Fitting a nanobody to a DUF721 domain-containing protein

This site on a DUF721 domain-containing protein poses a mixed chemical problem. A helix exposes greasy side chains among polar ones, while a neighbouring strand offers aromatic rings and backbone groups that need hydrogen-bond partners. A binder has to cover both without stranding polar atoms away from water. All structures and binding outcomes here are a model's predictions, and none comes from an experiment.

Target sequence: MQGMRDLLKKELGRSLQGLSELDRLQAAWPVACGRQLAERARITAFESGTVQIEAEDNVWLAQLLSMRAMLEVELAKIAAVKLSGIHFYLKSFRGDR

Starting nanobody: EVQLLESGGGEVQPGGSLRLSCAASGFDFSDYALSWYRQAPGKQREWVSTIDRGGKTAYAESVKGRFTISRDNAKNTLYLQMSSLRAEDTAVYYCAKIDVSLGESGRVEEFEIYWGQGTLVTVKP

Co-folded model of the target and the binder:
């Protein structure tokens, strides 16, 4: 399992060459966080080395926050992009109860 | 001060069941989402499940269909009902509260994670 995952990451990295940094990060996102989180959160921007990630609601935001350090490492590795950090946002700030 | 105290751990055979409890104090329990995490020996702590203030739940794929999170706001207690237990479920289980400060646009400005002390679940081979 671990070796297969590493191989898939390397092959994705090769196929991403030639894309913009944002495009590479967005393509890497499901591999970095898994399919479940990728359906509930998305990368919306990459500005000055910082990835901006929008979470669907508080439940998924909590999961993302607990993984922040790991996500920063994995995204940079898979997308071959240098990261300064990650900022998280709620999709519906006003309606999140 | 936020306090989270887990209980209910123990040894169980494969296929068995356990119910974990987390007694909470020091905050208005009904106003917050609460989570379970676990840490197996030699591994990083991993998310198990979350229940929000309205009762909406989410589960890690590895436990979906086998574990049920619930809360009793009158007792300030969070629960994790575990069934069909497997050897890979062996871990210290932690109750957690993630406190988030949001800015004007919904940007997370600060957050803090409060952890319980953990309760050990051992599923024998």
């Amino acid at each position: 399992m671990q070796g297969m995952r590493d191989l898939l990451k390397k092959e994705l990295g090769r196929s991403l060459q030639g894309l913009s940094e944002l495009d590479r990060l967005q393509a890497a996102w499901p591999v970095a966080c898994g399919r479940q989180l990728a359906e509930r959160a998305r990368i919306t921007a990459f500005e000055s080395g910082t990835v901006q990630i929008e979470a669907e609601d508080n439940v998924w935001l909590a999961q993302l926050l607990s993984m922040r350090a790991m996500l920063e490492v994995e995204l940079a590795k898979i997308a071959a992009v240098k990261l300064s950090g990650i900022h998280f946002y709620l999709k519906s700030f006003r309606g999140d109860r | 001060e936020v306090q989270l105290l887990e209980s209910g751990g123990g040894e169980v055979q494969p296929g068995g069941s356990l119910r974990l409890s987390c007694a909470a104090s020091g905050f208005d329990f009904s106003d917050y989402a609460l989570s379970w995490y676990r840490q197996a020996p030699g591994k990083q702590r991993e998310w198990v499940s979350t229940i929000d203030r309205g009762g909406k739940t989410a589960y890690a794929e590895s436990v979906k269909g086998r574990f049920t999170i619930s809360r009793d706001n009158a007792k300030n207690t969070l629960y994790l009902q575990m069934s069909s237990l497997r050897a890979e479920d062996t871990a210290v289980y932690y109750c957690a509260k993630i406190d988030v400060s949001l800015g004007e646009s919904g940007r997370v400005e600060e957050f803090e994670i409060y952890w319980g002390q953990g309760t050990l679940v051992t599923v024998k081979p």

Numbering runs sequentially along each chain and follows no antibody scheme. Residues belong to the nanobody unless assigned to the target. Each step is compared with the working design, the best variant up to that point.

Problem 1. In CDR3, R107 hydrogen-bonds to target H87 and lies against target H87 and Y89. What follows from R to T at position 107?

Solution. The replacement is predicted to be damaging and is dropped. The variant cannot be placed reliably on the target. Threonine is probably too short to span both rings.

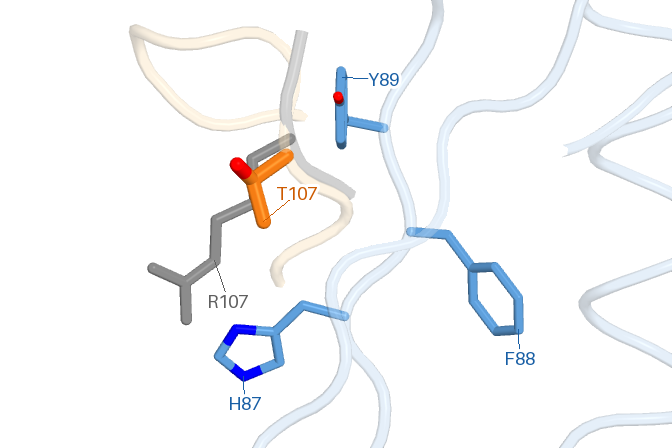
R to T at position 107 beside target H87, F88 and Y89, with the old side chain gray, the new one orange and target residues blue. Each close-up shows one of several predicted models, with close polar atoms joined by dashes; the description keeps to bonds found in a majority of the models.

Problem 2. V108 touches target L61 and F88 and pairs its backbone with the latter. How does V to I at position 108 fare?

Solution. It scores far below the working design, with no dependable binding geometry. The backbone pairing may hold this side chain where an extra carbon cannot fit.

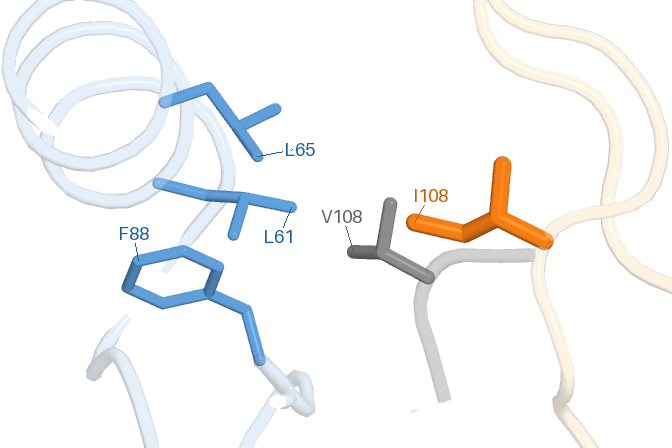
V to I at position 108, laid onto the earlier design's pose, with target L61, L65 and F88.

Problem 3. E104 in CDR3 only grazes target F93. What does E to S at position 104 do?

Solution. It is superior by the score and joins the working design. Serine grazes the same ring, so contacts do not explain the gain. Shedding a charge beside a nonpolar group may contribute.

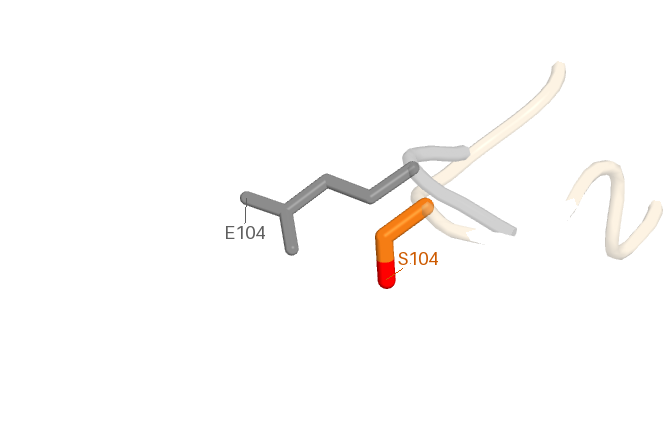
E to S at position 104, with no target residue near enough to draw.

Problem 4. R107 rests on target H87 and Y89, hydrogen-bonding to the histidine. What about R to Q at position 107?

Solution. This is expected to hurt, so arginine stays. Glutamine merely brushes target F88 and Y89 and makes no bond to the histidine, suggesting that polarity cannot substitute for arginine's reach and flat, charged tip.

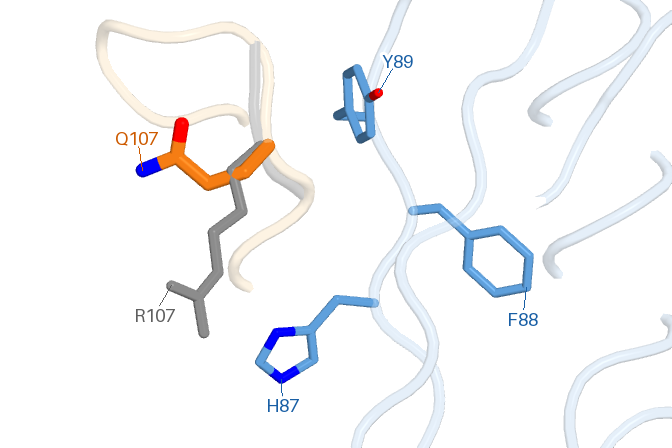
R to Q at position 107, with target H87, F88 and Y89.

Problem 5. V100 in CDR3 just reaches target L61 and L65. How does V to I at position 100 compare?

Solution. It is predicted to be tolerated, scoring about level, and is not kept. Isoleucine settles against target L61, A62 and L65, and V108 also gains target L65. More contact need not mean a better design.

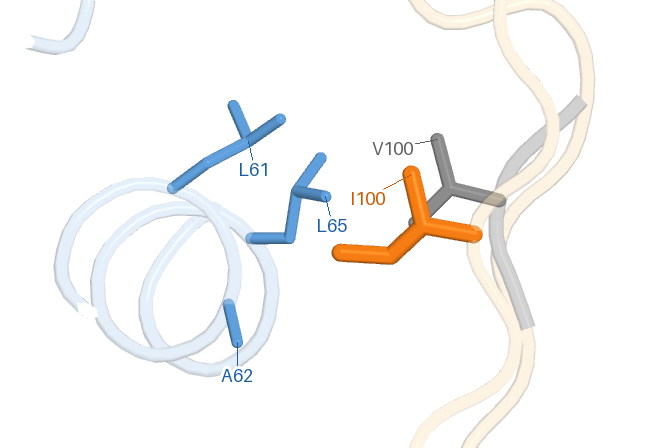
V to I at position 100, with target L61, A62 and L65.

Problem 6. In CDR3, S101 has no lasting target contact and G103 skims target F93. What happens with S to R at position 101 plus G to D at position 103?

Solution. The pair is inferior by the score and is discarded. Neither position changes its contacts, but R107 loses its hydrogen bond to target H87. Either replacement might shift the loop.

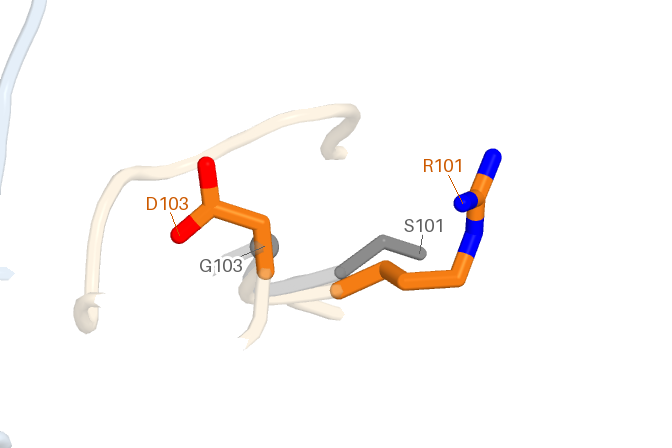
S to R at position 101 and G to D at position 103, with no target residue near enough to draw.

Problem 7. V108 sits against target L61 and F88, bonded to the strand's backbone. What comes of V to F at position 108?

Solution. The variant falls far below the working design, and its placement is uncertain. Together with isoleucine, this points to a space that suits valine and little more.

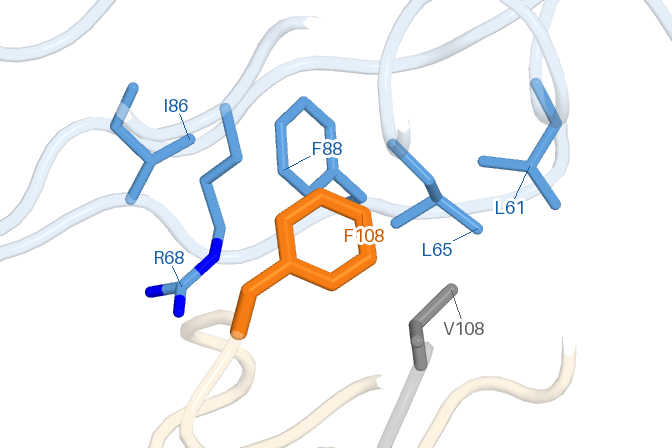
V to F at position 108, laid onto the earlier design's pose, with target L61, L65, R68, I86 and F88.

Problem 8. G106 in CDR3 shares a backbone hydrogen bond with target L90. How does G to F at position 106 fare?

Solution. It is predicted to be damaging, although the bond survives and the ring leans on target L90. The loop may need a backbone shape that glycine adopts more easily.

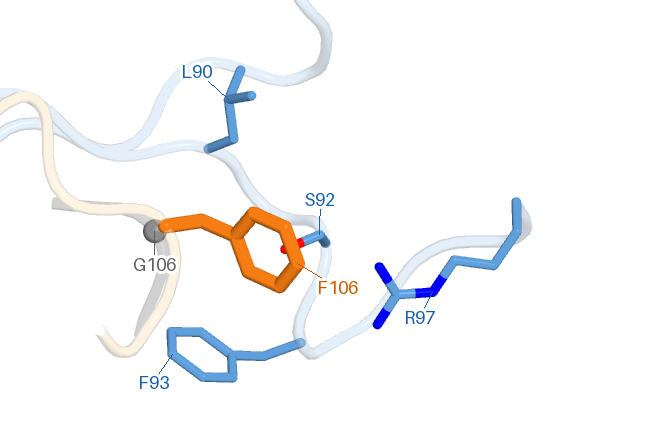
G to F at position 106, with target L90, S92, F93 and R97.

Problem 9. G106 thus remains, paired with target L90. What about G to Y at position 106?

Solution. Tyrosine also scores below glycine and yields no trustworthy arrangement of the complex. This fits a preference for having no side chain here.

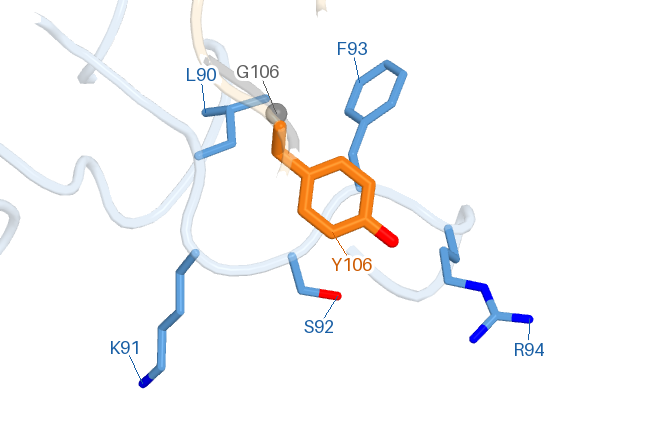
G to Y at position 106, with target L90, K91, S92, F93 and R94.

Problem 10. I98 in CDR3 contacts target A62 and L65. What does I to F at position 98 do?

Solution. The replacement is predicted to be advantageous and is carried forward. Phenylalanine covers target A62 and S66, whose small side chains plausibly leave a shallow patch of helix suited to a flat ring.

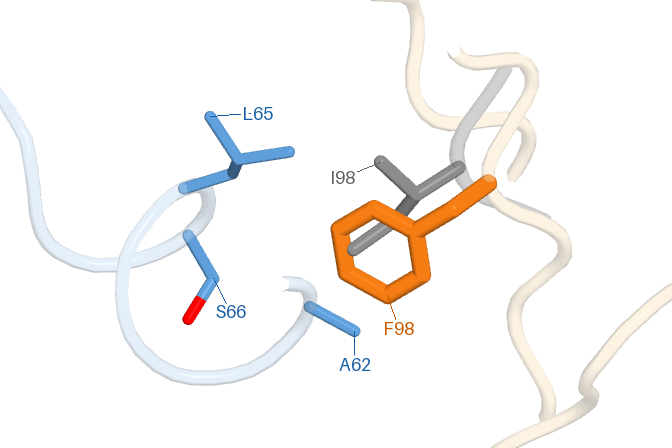
I to F at position 98, with target A62, L65 and S66.

Problem 11. D31 in CDR1 lightly touches target R97, and V100 now rests on target L65. What follows from D to S at position 31 with V to I at position 100?

Solution. Together they are expected to hurt, and neither is kept. S31 has no regular partner, I100 meets target L61 and L65, and L102 gains target L90. Losing a weak charge attraction may matter, but position 31 is not tested alone.

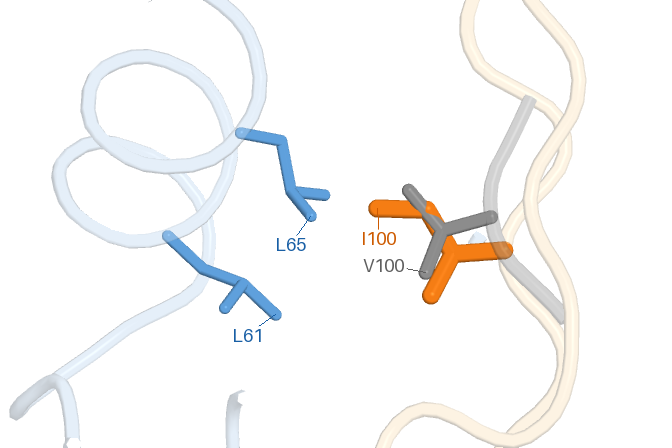
V to I at position 100, with target L61 and L65.

Problem 12. F98 covers target A62 and S66. How does F to Y at position 98 compare?

Solution. Tyrosine is far inferior by the score, so phenylalanine stays. The new residue touches target A62 and hydrogen-bonds to its backbone, but leaves target S66. Accommodating the hydroxyl probably displaces the ring or costs more in lost water contacts than the bond repays.

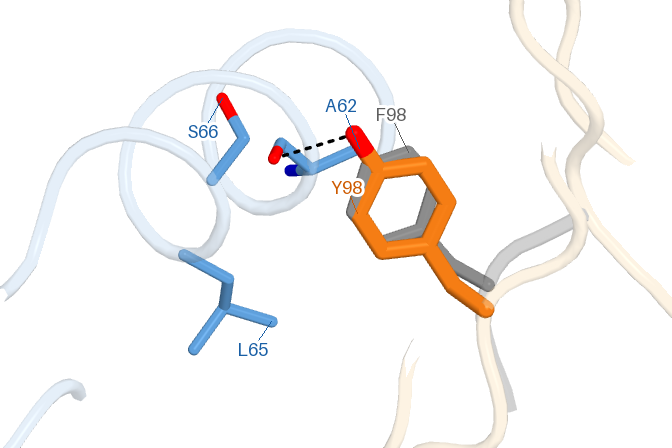
F to Y at position 98, with target A62, L65 and S66.

Problem 13. R107 still bonds to target H87 and lies along target Y89. What comes of R to E at position 107?

Solution. The prediction is severely damaging, with no reliable bound position. Like threonine and glutamine, glutamate lacks arginine's reach, and reversing the charge may add to the cost.

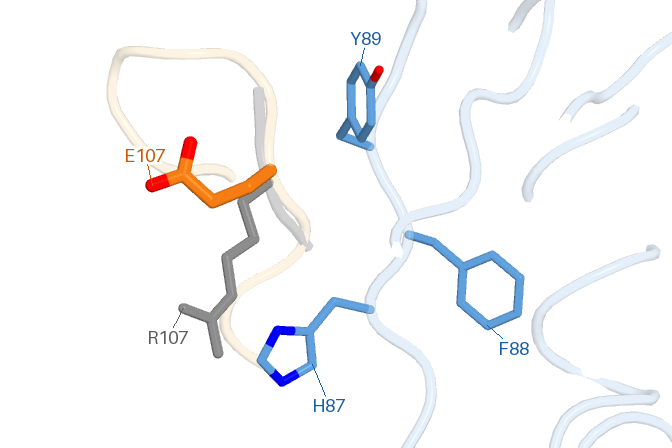
R to E at position 107, with target H87, F88 and Y89.

Problem 14. A33 in CDR1 makes no consistent contact, while V100 touches target L65. What happens with A to I at position 33 plus V to I at position 100?

Solution. The pair scores above the working design, and both are adopted. I33 reaches target N58, I100 spans target L61 and L65, and framework Y37 gains a hydrogen bond to target Q63. The helix seems more snugly covered, though neither replacement can take sole credit.

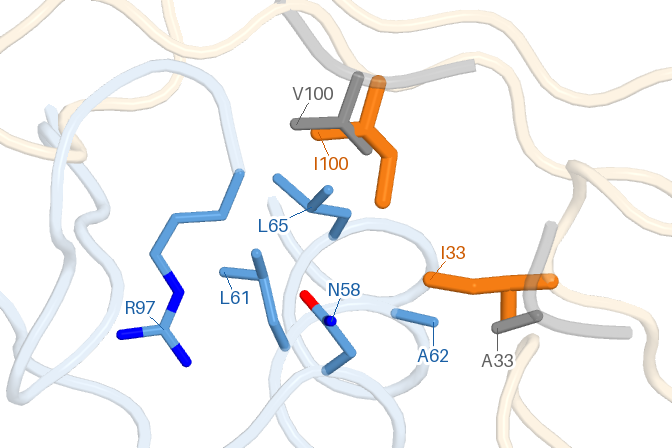
A to I at position 33 and V to I at position 100, with target N58, L61, A62, L65 and R97.

Problem 15. In CDR3, G103 skims target F93, and F111 lies on target L65 and R68. What about G to D at position 103 with F to P at position 111?

Solution. This is expected to hurt greatly and is rejected. D103 still skims the ring and L102 gains target L90, but P111 keeps only target L65, and Y37 loses its bond to target Q63. Proline may remove useful surface and bend the loop, although aspartate could share the blame.

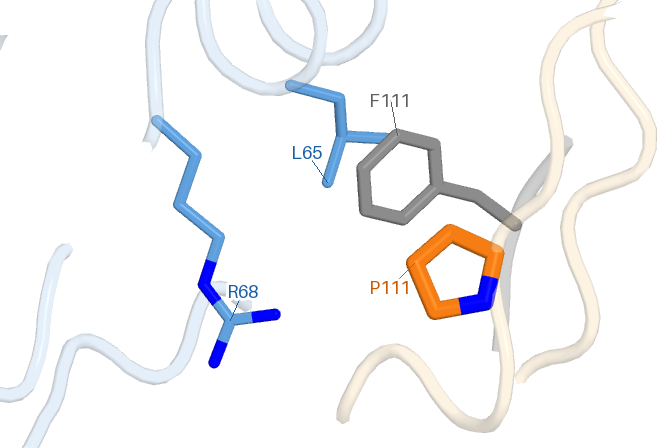
F to P at position 111, with target L65 and R68.

Problem 16. T50 in CDR2 touches target V59. How does T to W at position 50 fare?

Solution. It scores far below threonine, which stays. Tryptophan contacts target V59 and W60, while I100 gains target A62 and L102 target L90. However, W47 loses target W60, A58 loses target V59, and Y37 no longer bonds to target Q63. The bulky ring appears to pry its neighbours away.

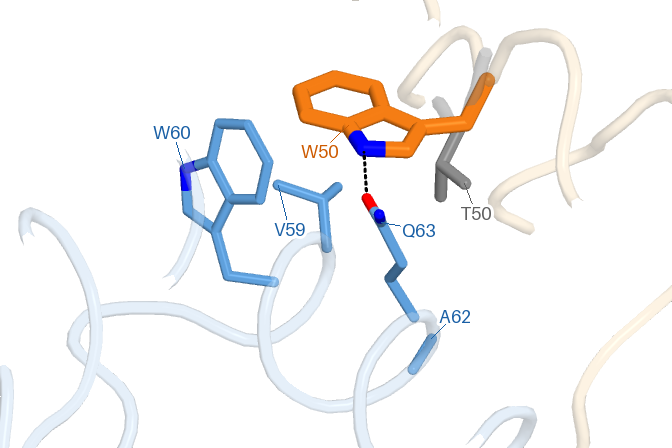
T to W at position 50, with target V59, W60, A62 and Q63.

Problem 17. T50 meets target V59, and G106 pairs with target L90. What follows from T to I at position 50 with G to M at position 106?

Solution. The combination is far inferior by the score and is set aside. Both contacts persist, methionine leans on target L90, I100 gains target A62 and F111 gains target S66. Yet Y37 loses its bond to target Q63, I100 leaves target L61 and L102 leaves target F93. Extra bulk at either position may shift the fit.

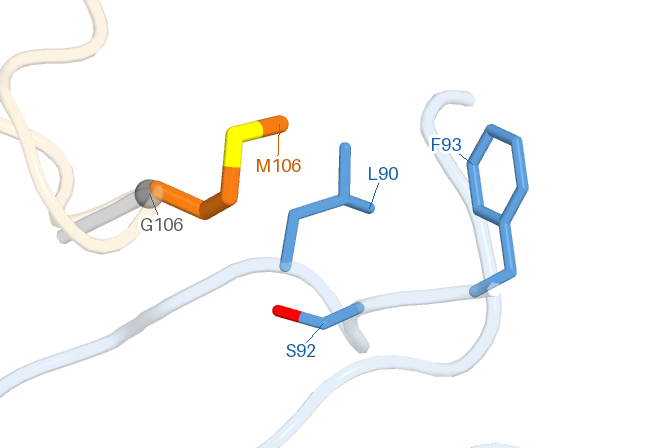
G to M at position 106, with target L90, S92 and F93.

Problem 18. R53 in CDR2 has no persistent target contact in the working design. What does R to A at position 53 do?

Solution. It is expected to help and is kept. Alanine has no steady partner either, so contacts offer no explanation. In the starting design R53 lies near target R97, which hints at relief of charge repulsion.

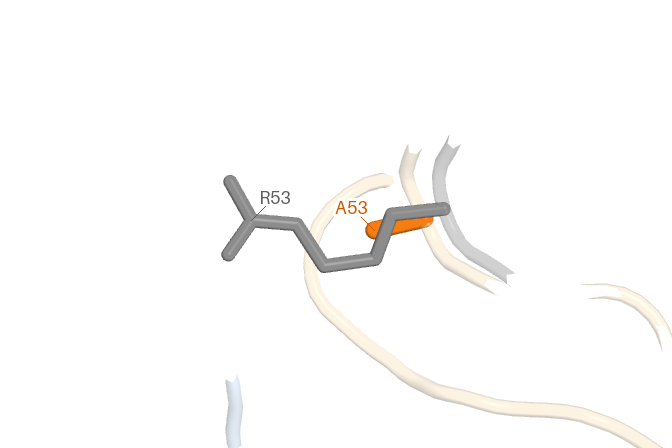
R to A at position 53, with no target residue near enough to draw.

The best design carries I33, A53, F98, I100 and S104. It scores far above the start, and its interface is predicted with confidence.

Final nanobody: EVQLLESGGGEVQPGGSLRLSCAASGFDFSDYILSWYRQAPGKQREWVSTIDAGGKTAYAESVKGRFTISRDNAKNTLYLQMSSLRAEDTAVYYCAKFDISLGSSGRVEEFEIYWGQGTLVTVKP

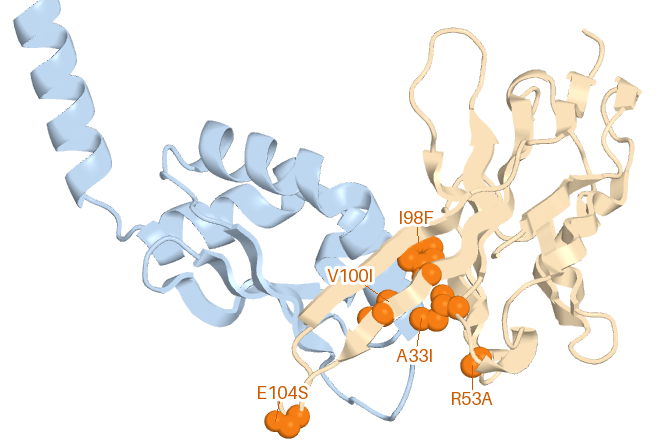
The whole final complex, with the target pale blue, the nanobody pale orange and side chains that differ from the start as orange spheres.

Along the target strand, the predictions favor glycine at 106 and a compact valine at 108, whose backbones pair with target L90 and F88, and between them an arginine lying across target H87 and Y89. Over the helix they favor nonpolar cover: F98 on target A62 and S66, F111 on target L65 and R68, and I33 together with I100. A small T50 leaves room for W47 and A58 around target V59 and W60. Polar links complete the modelled interface, with Y37 bonding to target Q63 and S66, Y59 and E61 to target Q36, and K56 forming a salt bridge with target D57.

At the margins, the predictions prefer small, uncharged residues at 53 and 104. They disfavor extra bulk at 50, 106 and 108, a hydroxyl on the ring at 98, and shorter or acidic residues at 107.